Designing a minibinder against Pseudomonas purine nucleoside phosphorylase

Target sequence: MRAVEADLQTVHRADASWTARRGVACAVLTADCLPALFCDRAGSRVAAAHAGWRGLAGGVLEATLDALEVGGDELLVWLGPAIGAEVFEVGGEVREAFIGTHSEAERAFVPSANAGRYIADIYQLARIRLAARGVTAVYGGGFCTFSDPRFYSYRRANPTGRFASLVWLE

Starting binder sequence: MEKFEIIALVNIFIDGEEVEYFAAILWSKDKKPYLGALEKDDDGKFKIVRAVEKSEEELKKINAEDLFKFLEQ

The two are predicted to dock like this:
């Protein structure tokens, strides 16, 4: 999994992009999946990542950090609106994918009323993976796109629109 | 936008009401975070219409109701 460098001339077909160029935006489109926006404290580079559970488990955030080449303690991450921890039901195979890499990810799952399934906190899953890479300045995540009708939510209605999350250097 | 060196923005379209908000977290040149509301002009350029400094702890706790109150001012 790779984060690509953004440019003004090409639409990139990757789950993550980064740039150090002023006036160039990194962008992701979501409806329930997790948007993550990155910058460094020095104000030198930005990135955006689209993290559905497969991308998150597959290391899209880690790939974005690798591309930025900035120490985790120098990064700020904003987690945008995604499906929330009270409604995001997943199968046990999703839970195993996360716990297999980071045992502390167990705390991001509670059993569902439906046997063999779990309710997942995708924000906590992201925070756990970022913290493992030394990133603790992680903000946002107090939203649920499904429960709050002010957001588009694919799980609530499909087809639906998507909203954009963008980050750029001035 | 001269005060801010990084703009992290989410466009929020209110389904069923055809209202569009541009919510932002802004990083200032003196390394302070702000909650921002932006508008897009007819040329597609963004303008900051509100910006309020927030502590990092406040930004960690912000919820949808707080955000929409801020945007609807």
């Amino acid at each position: 999994m790779r984060a690509v460098e953004a440019d003004l001339q090409t639409v990139h077909r990757a789950d993550a992009s980064w740039t150090a160029r002023r006036g160039v935006a990194c962008a992701v489109l979501t409806a329930d999946c997790l948007p993550a926006l990155f910058c460094d404290r020095a104000g030198s580079r930005v990135a955006a990542a689209h993290a559905g559970w497969r991308g998150l488990a597959g290391g899209v955030l880690e790939a974005t950090l690798d591309a930025l080449e900035v120490g985790g303690d120098e990064l700020l991450v904003w987690l945008g609106p995604a499906i929330g921890a009270e409604v995001f039901e997943v199968g046990g195979e999703v839970r195993e994918a996360f716990i297999g890499t980071h045992s502390e990810a167990e705390r991001a799952f509670v059993p569902s009323a439906n046997a063999g399934r779990y309710i997942a906190d995708i924000y906590q899953l992201a925070r756990i993976r970022l913290a493992a890479r030394g990133v603790t300045a992680v903000y946002g995540g107090g939203f649920c796109t499904f429960s709050d009708p002010r957001f588009y939510s694919y799980r609530r209605a499909n087809p639906t629109g998507r909203f954009a999350s963008l980050v750029w250097l001035e | 936008m001269e005060k801010f060196e990084i703009i992290a923005l989410v466009n929020i379209f209110i389904d069923g009401e055809e209202v569009e908000y541009f919510a932002a977290i802004l990083w200032s040149k003196d390394k302070k975070p702000y909650l921002g509301a932006l508008e897009k002009d007819d040329d597609g350029k963004f303008k900051i219409v509100r910006a309020v400094e927030k502590s990092e702890e406040e930004l960690k706790k912000i919820n949808a109701e707080d955000l929409f109150k801020f945007l609807e001012q």

The binder's first strand pairs with the target strand running from A164 toward E170, while its other strands and helices reach target W78, Y139, F143 and R150. All structures and binding effects here are computational predictions, with no experimental measurements behind them. Mutations are always in the binder, and each design is compared with the parent sequence, the best so far.

1. Problem: Say whether I to V at position 6, with N to I at 11, hurts or helps predicted binding. Solution: It helps, and this design becomes the parent sequence. Both lie in the first strand. V6 still touches target C39 but leaves G43 and L169. I11 keeps the backbone pairing with target A164 and trades asparagine's extra hydrogen bond for packing against L166. A branched, nonpolar residue plausibly suits this strand and its leucine neighbour.

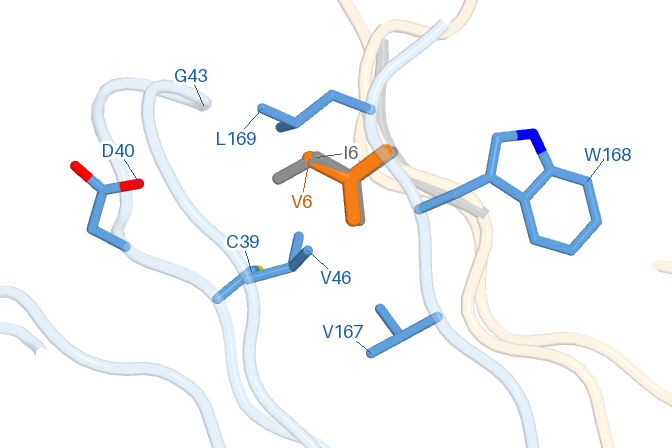
I to V at position 6 near target C39, G43 and L169, with the old side chain gray, the new orange and target residues blue. Only one of the repeated predictions is pictured each time, with dashes for its possible hydrogen bonds; a bond that most other predictions lack is treated as absent in the text.

2. Problem: If L to F at position 9 and D to N at 15 were adopted, would they be worth keeping? Solution: No, predicted binding declines. F9 retains leucine's contacts with target L166 and W168 and adds packing on L166, while loop residue 15 only grazes the target before and after. The contacts do not explain the decline.

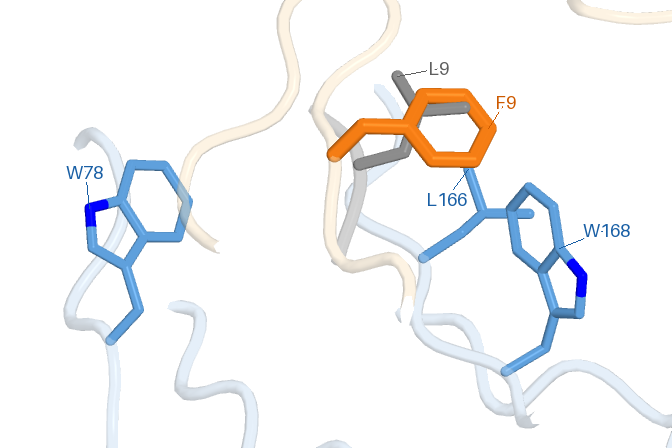
L to F at position 9 beside target W78, L166 and W168.

3. Problem: Do I to L at position 7, A to V at 8 and W to Y at 27 favour binding or disfavour it? Solution: They strongly disfavour it in the model. L7 preserves the contacts with target W168 and E170, but V8 loses V167. In the second strand, Y27 keeps target L76 while giving up tryptophan's packing and hydrogen bond with R41. Either loss could contribute.

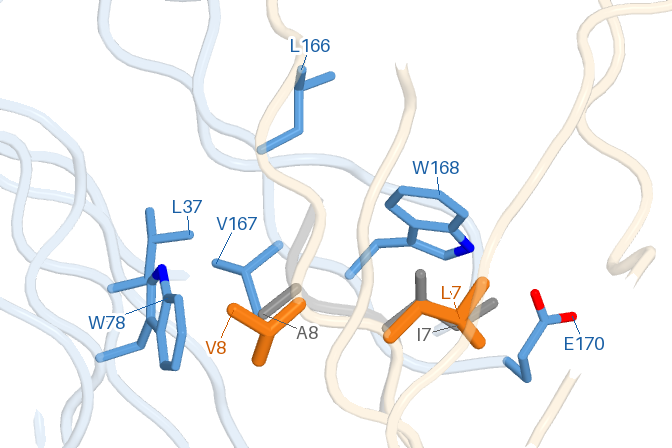
I to L at position 7 and A to V at 8 near target L37, V167 and W168.

4. Problem: Say whether L to A at position 9, V to S at 10 and K to E at 60 hurt or help. Solution: They hurt predicted binding badly. A9 still meets target W168, though with much less side chain to bury. S10 exchanges packing on target W78, P81 and F163 for a hydrogen bond to S165, and helix residue 60 stays against Y139. Lost nonpolar bulk may matter, as may the reversed charge.

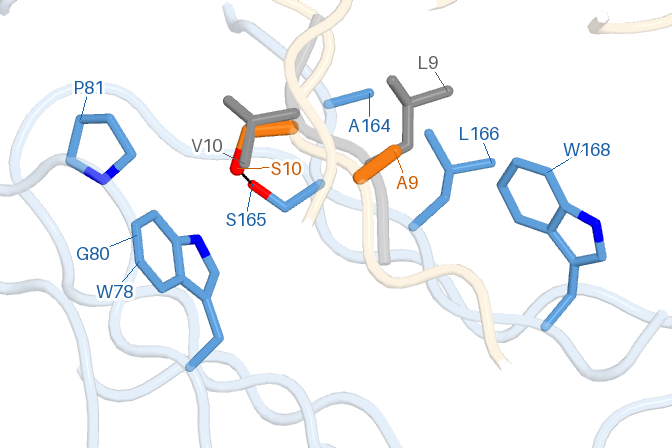
L to A at position 9 and V to S at 10 near target W78, S165 and W168.

5. Problem: Would A to M at position 8, V to S at 10 and I to N at 14 be worth keeping? Solution: Yes, predicted binding improves, giving a new parent sequence. M8 holds target L37 and V167, leaves W78 and reaches F38 and C39, suggesting that a long, flexible side chain fills this nonpolar patch. N14 stays against target R150. S10 makes only glancing contact, so valine's packing there appears dispensable in this setting.

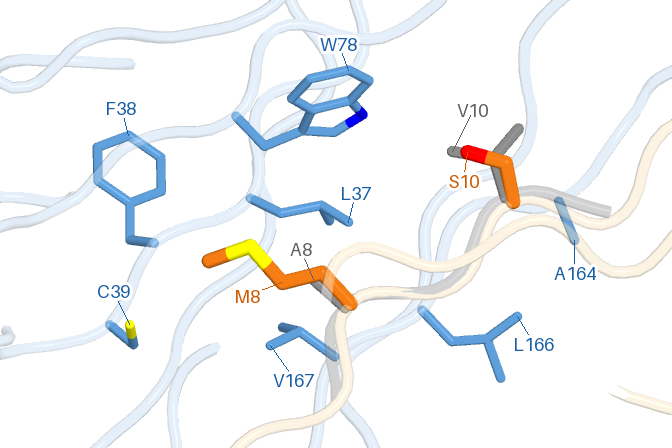
A to M at position 8 and V to S at 10 near target L37, F38, C39 and W78.

6. Problem: Do L to Q at position 9, W to L at 27 and I to T at 62 favour binding? Solution: They are predicted to disfavour it. Q9 keeps leucine's contacts but sets a polar amide against target W168. L27 trades target L76 and Y139 for R41. Loop residue T62 loses target W78, and nearby backbone bonds to G140 and G142 disappear, perhaps loosening that side of the interface.

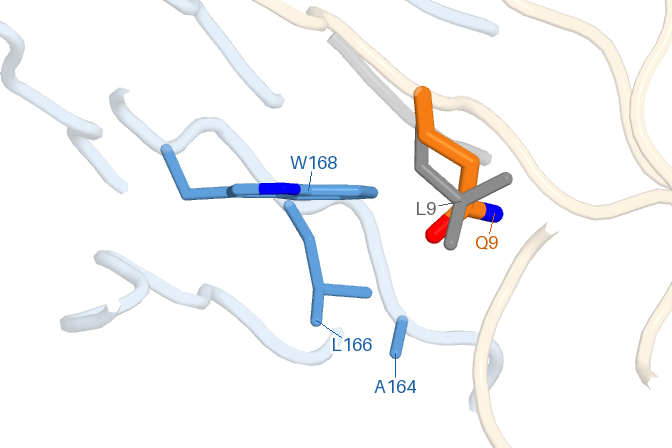
L to Q at position 9 beside target L166 and W168.

7. Problem: Say whether I to F at position 11, N to M at 14 and I to Y at 62 hurt or help. Solution: They hurt greatly in the prediction. F11 reaches target P81, F151 and F163 but abandons L166 and the backbone bond to A164. M14 and Y62 merely brush their former partners, target R150 and W78. The ring at 11 may be disrupting the strand pairing.

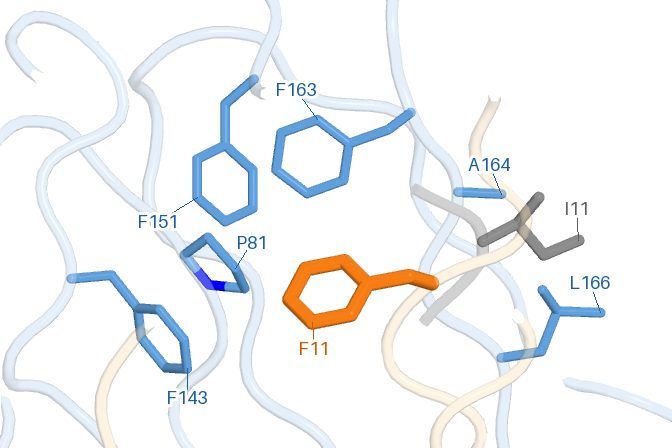
I to F at position 11 among target P81, F151, F163 and A164.

8. Problem: Would I to V at position 7, K to R at 60 and E to P at 72 be worth keeping? Solution: Not especially; predicted binding barely changes, so the parent sequence stays. V7 preserves isoleucine's contacts, and position 72 hardly meets the target either way. R60 keeps target Y139 and adds hydrogen bonds to the T136 and V138 backbone, but approaches the positive R127. Binder E56 also loses its salt bridge to target R41, so gains and losses may cancel.

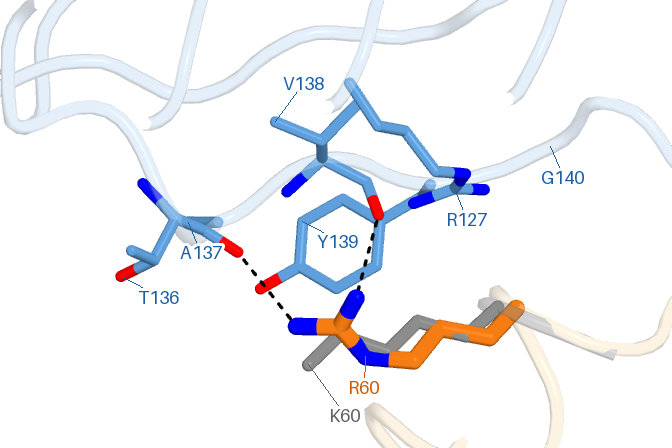
K to R at position 60 near target R127, T136, V138 and Y139.

9. Problem: Do E to K at position 5, M to A at 8 and I to N at 11 favour binding? Solution: They disfavour it heavily in the model. K5 loses the backbone bond to target E170, and N11 the bond to A164. A8 leaves the patch around target L37 and takes up L166 and W168, previously the partners of binder L9. The strand seems to slip out of register, perhaps for want of its nonpolar anchors.

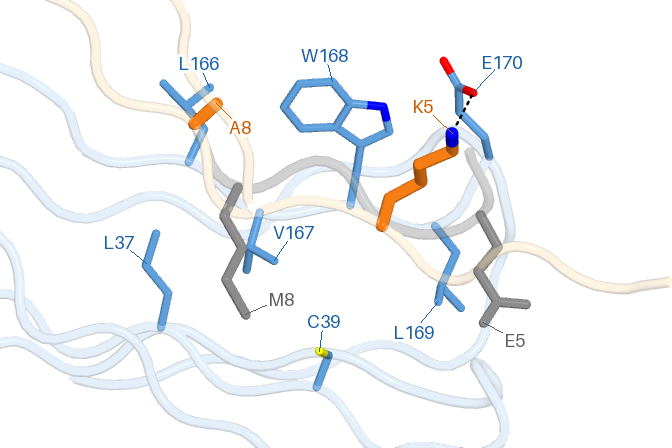
M to A at position 8 and E to K at 5 near target L37, L166, W168 and E170.

10. Problem: Say whether N to D at position 14, with I to T at 62, hurts or helps. Solution: It hurts predicted binding severely. D14 loses target R150 despite their opposite charges. T62 again lets go of target W78, and the backbone bonds to G140 and G142 again vanish. The repetition suggests that isoleucine helps seat this loop.

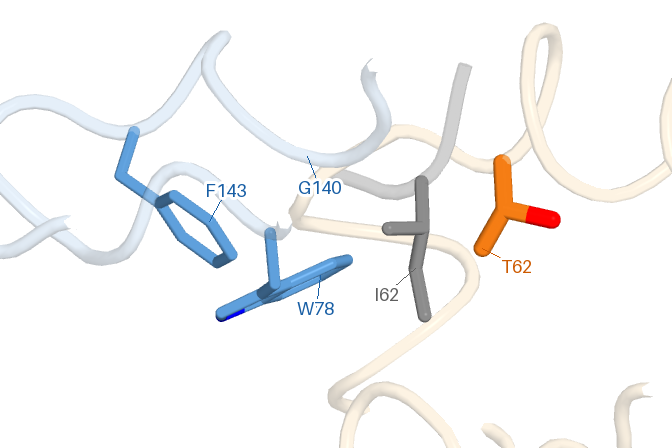
I to T at position 62 near target W78, G140 and F143.

11. Problem: Would E to Q at position 5, I to G at 7 and I to H at 25 be worth keeping? Solution: No, predicted binding falls sharply. Q5 and G7 keep their backbone pairing, but glycine has no side chain to lay against target W168 and E170, and its flexibility may weaken the strand. H25 still meets target W78, with a more polar surface, while binder I62 loses that contact.

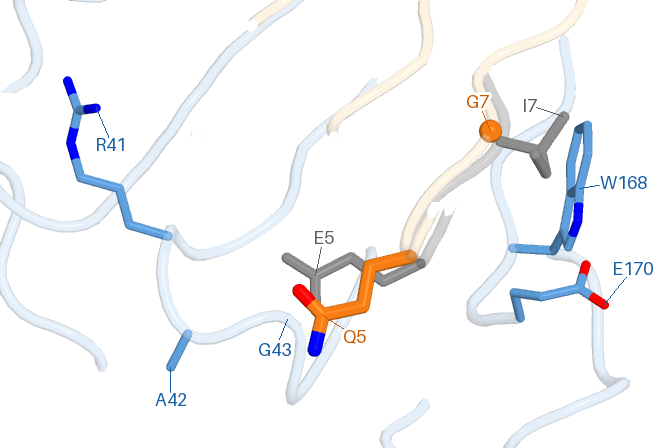
E to Q at position 5 and I to G at 7 near target W168 and E170.

12. Problem: Do V to I at position 6 and K to W at 60 favour binding? Solution: They are predicted to disfavour it. I6 touches target C39 just as valine does, while W60 leaves Y139 for R127 and V138. Losing the tyrosine may be costly, though the extra bulk at 6 could also matter.

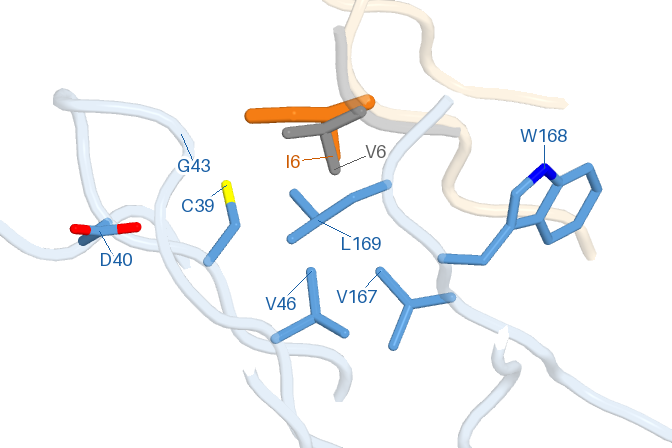
V to I at position 6 near target C39, V46 and L169.

13. Problem: Say whether E to K at position 5, A to F at 23 and P to L at 33 hurt or help. Solution: They help predicted binding, and this becomes the parent sequence. K5 keeps the backbone pairing with target E170, hydrogen-bonds to the A42 backbone and touches G43, so lysine alone is unlikely to explain design 9. Positions 23 and 33, in the second and third strands, previously lacked stable contacts. Now F23 meets target W78 and L33 meets Y139, plausibly burying more aromatic surface.

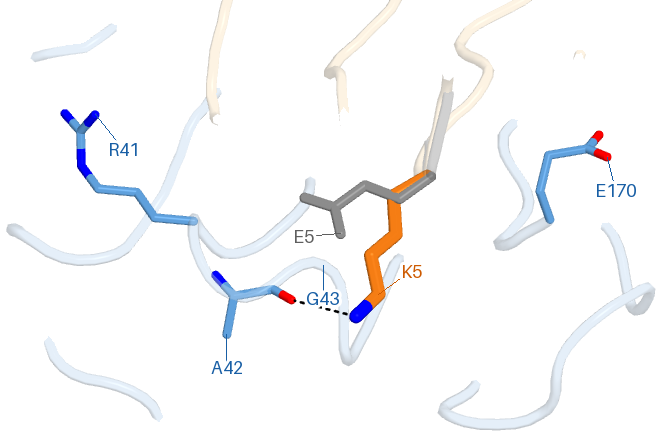
E to K at position 5 near target A42, G43 and E170.

14. Problem: Would I to T at position 7 and L to R at 9 be worth keeping? Solution: No, predicted binding drops steeply. The backbone partner of residue 7 shifts from target W168 to L166, and that of residue 9 from L166 to A164. The strand has slid, possibly because these polar replacements suit the surface around W168 poorly.

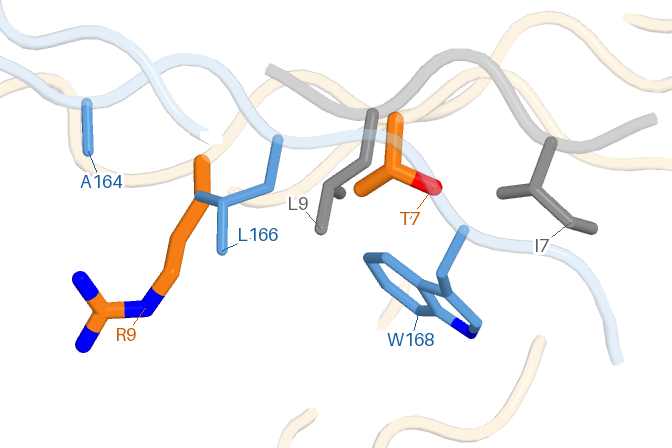
I to T at position 7 and L to R at 9 near target A164, L166 and W168, with the old binder laid onto the new pose.

15. Problem: Do F to E at position 4, F to L at 13 and F to Q at 68 favour binding? Solution: They strongly disfavour it in the prediction. In the parent sequence, F4 only skims target E170, F13 rests on Y152, and F68, in the second helix, lies against R150 and F151. The new design cannot be placed reliably, so blaming the lost aromatic packing remains conjecture.

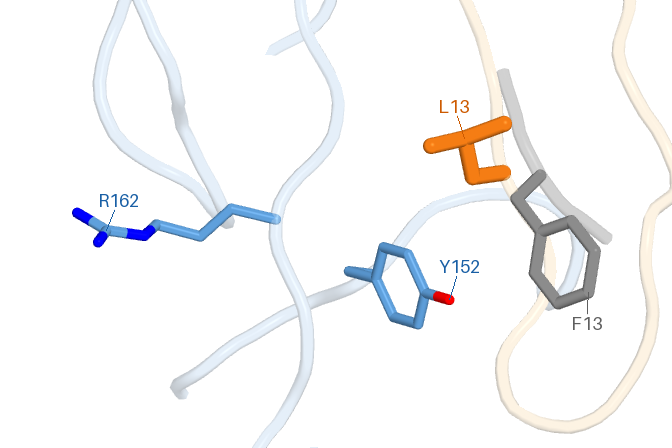
F to L at position 13 near target Y152 and R162.

Design 13 is the best overall, carrying the mutations of designs 1, 5 and 13, and is predicted to bind far better than the start, with a confidently modelled interface.

Final binder sequence: MEKFKVIMLSIIFNDGEEVEYFFAILWSKDKKLYLGALEKDDDGKFKIVRAVEKSEEELKKINAEDLFKFLEQ

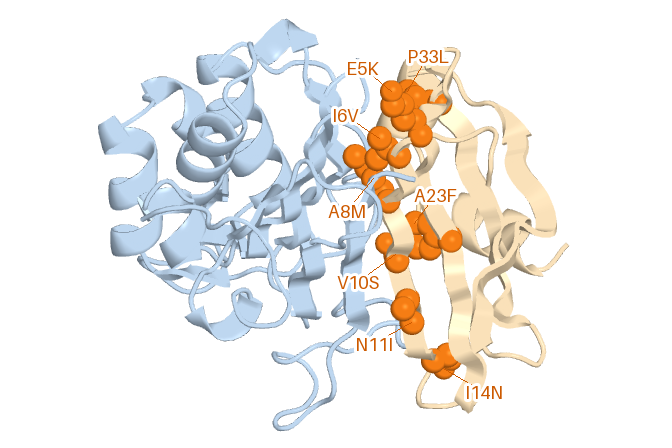
The final complex, with the target pale blue, the binder pale orange and side chains that differ from the start as orange spheres.

What does this target want? Because mutations come in groups, each preference is an inference. The predictions favour a binder strand paired in register with target A164, L166, W168 and E170. Along it they favour small, branched V6 near target C39, isoleucine or valine at 7 and leucine at 9 against W168, long M8 reaching L37 and F38, and I11 against L166. Positions 5, 10 and 14 can be polar.

Around that strand, the predictions favour nonpolar F23, I25 and I62 on target W78, W27 on R41 and L76, L33 and K60 on Y139, and aromatic F13 and F68 by Y152 and F151. They argue against glycine or threonine at 7, replacing leucine at 9, a bulky ring at 11 or 60, threonine at 62, and any change that shifts the strand pairing.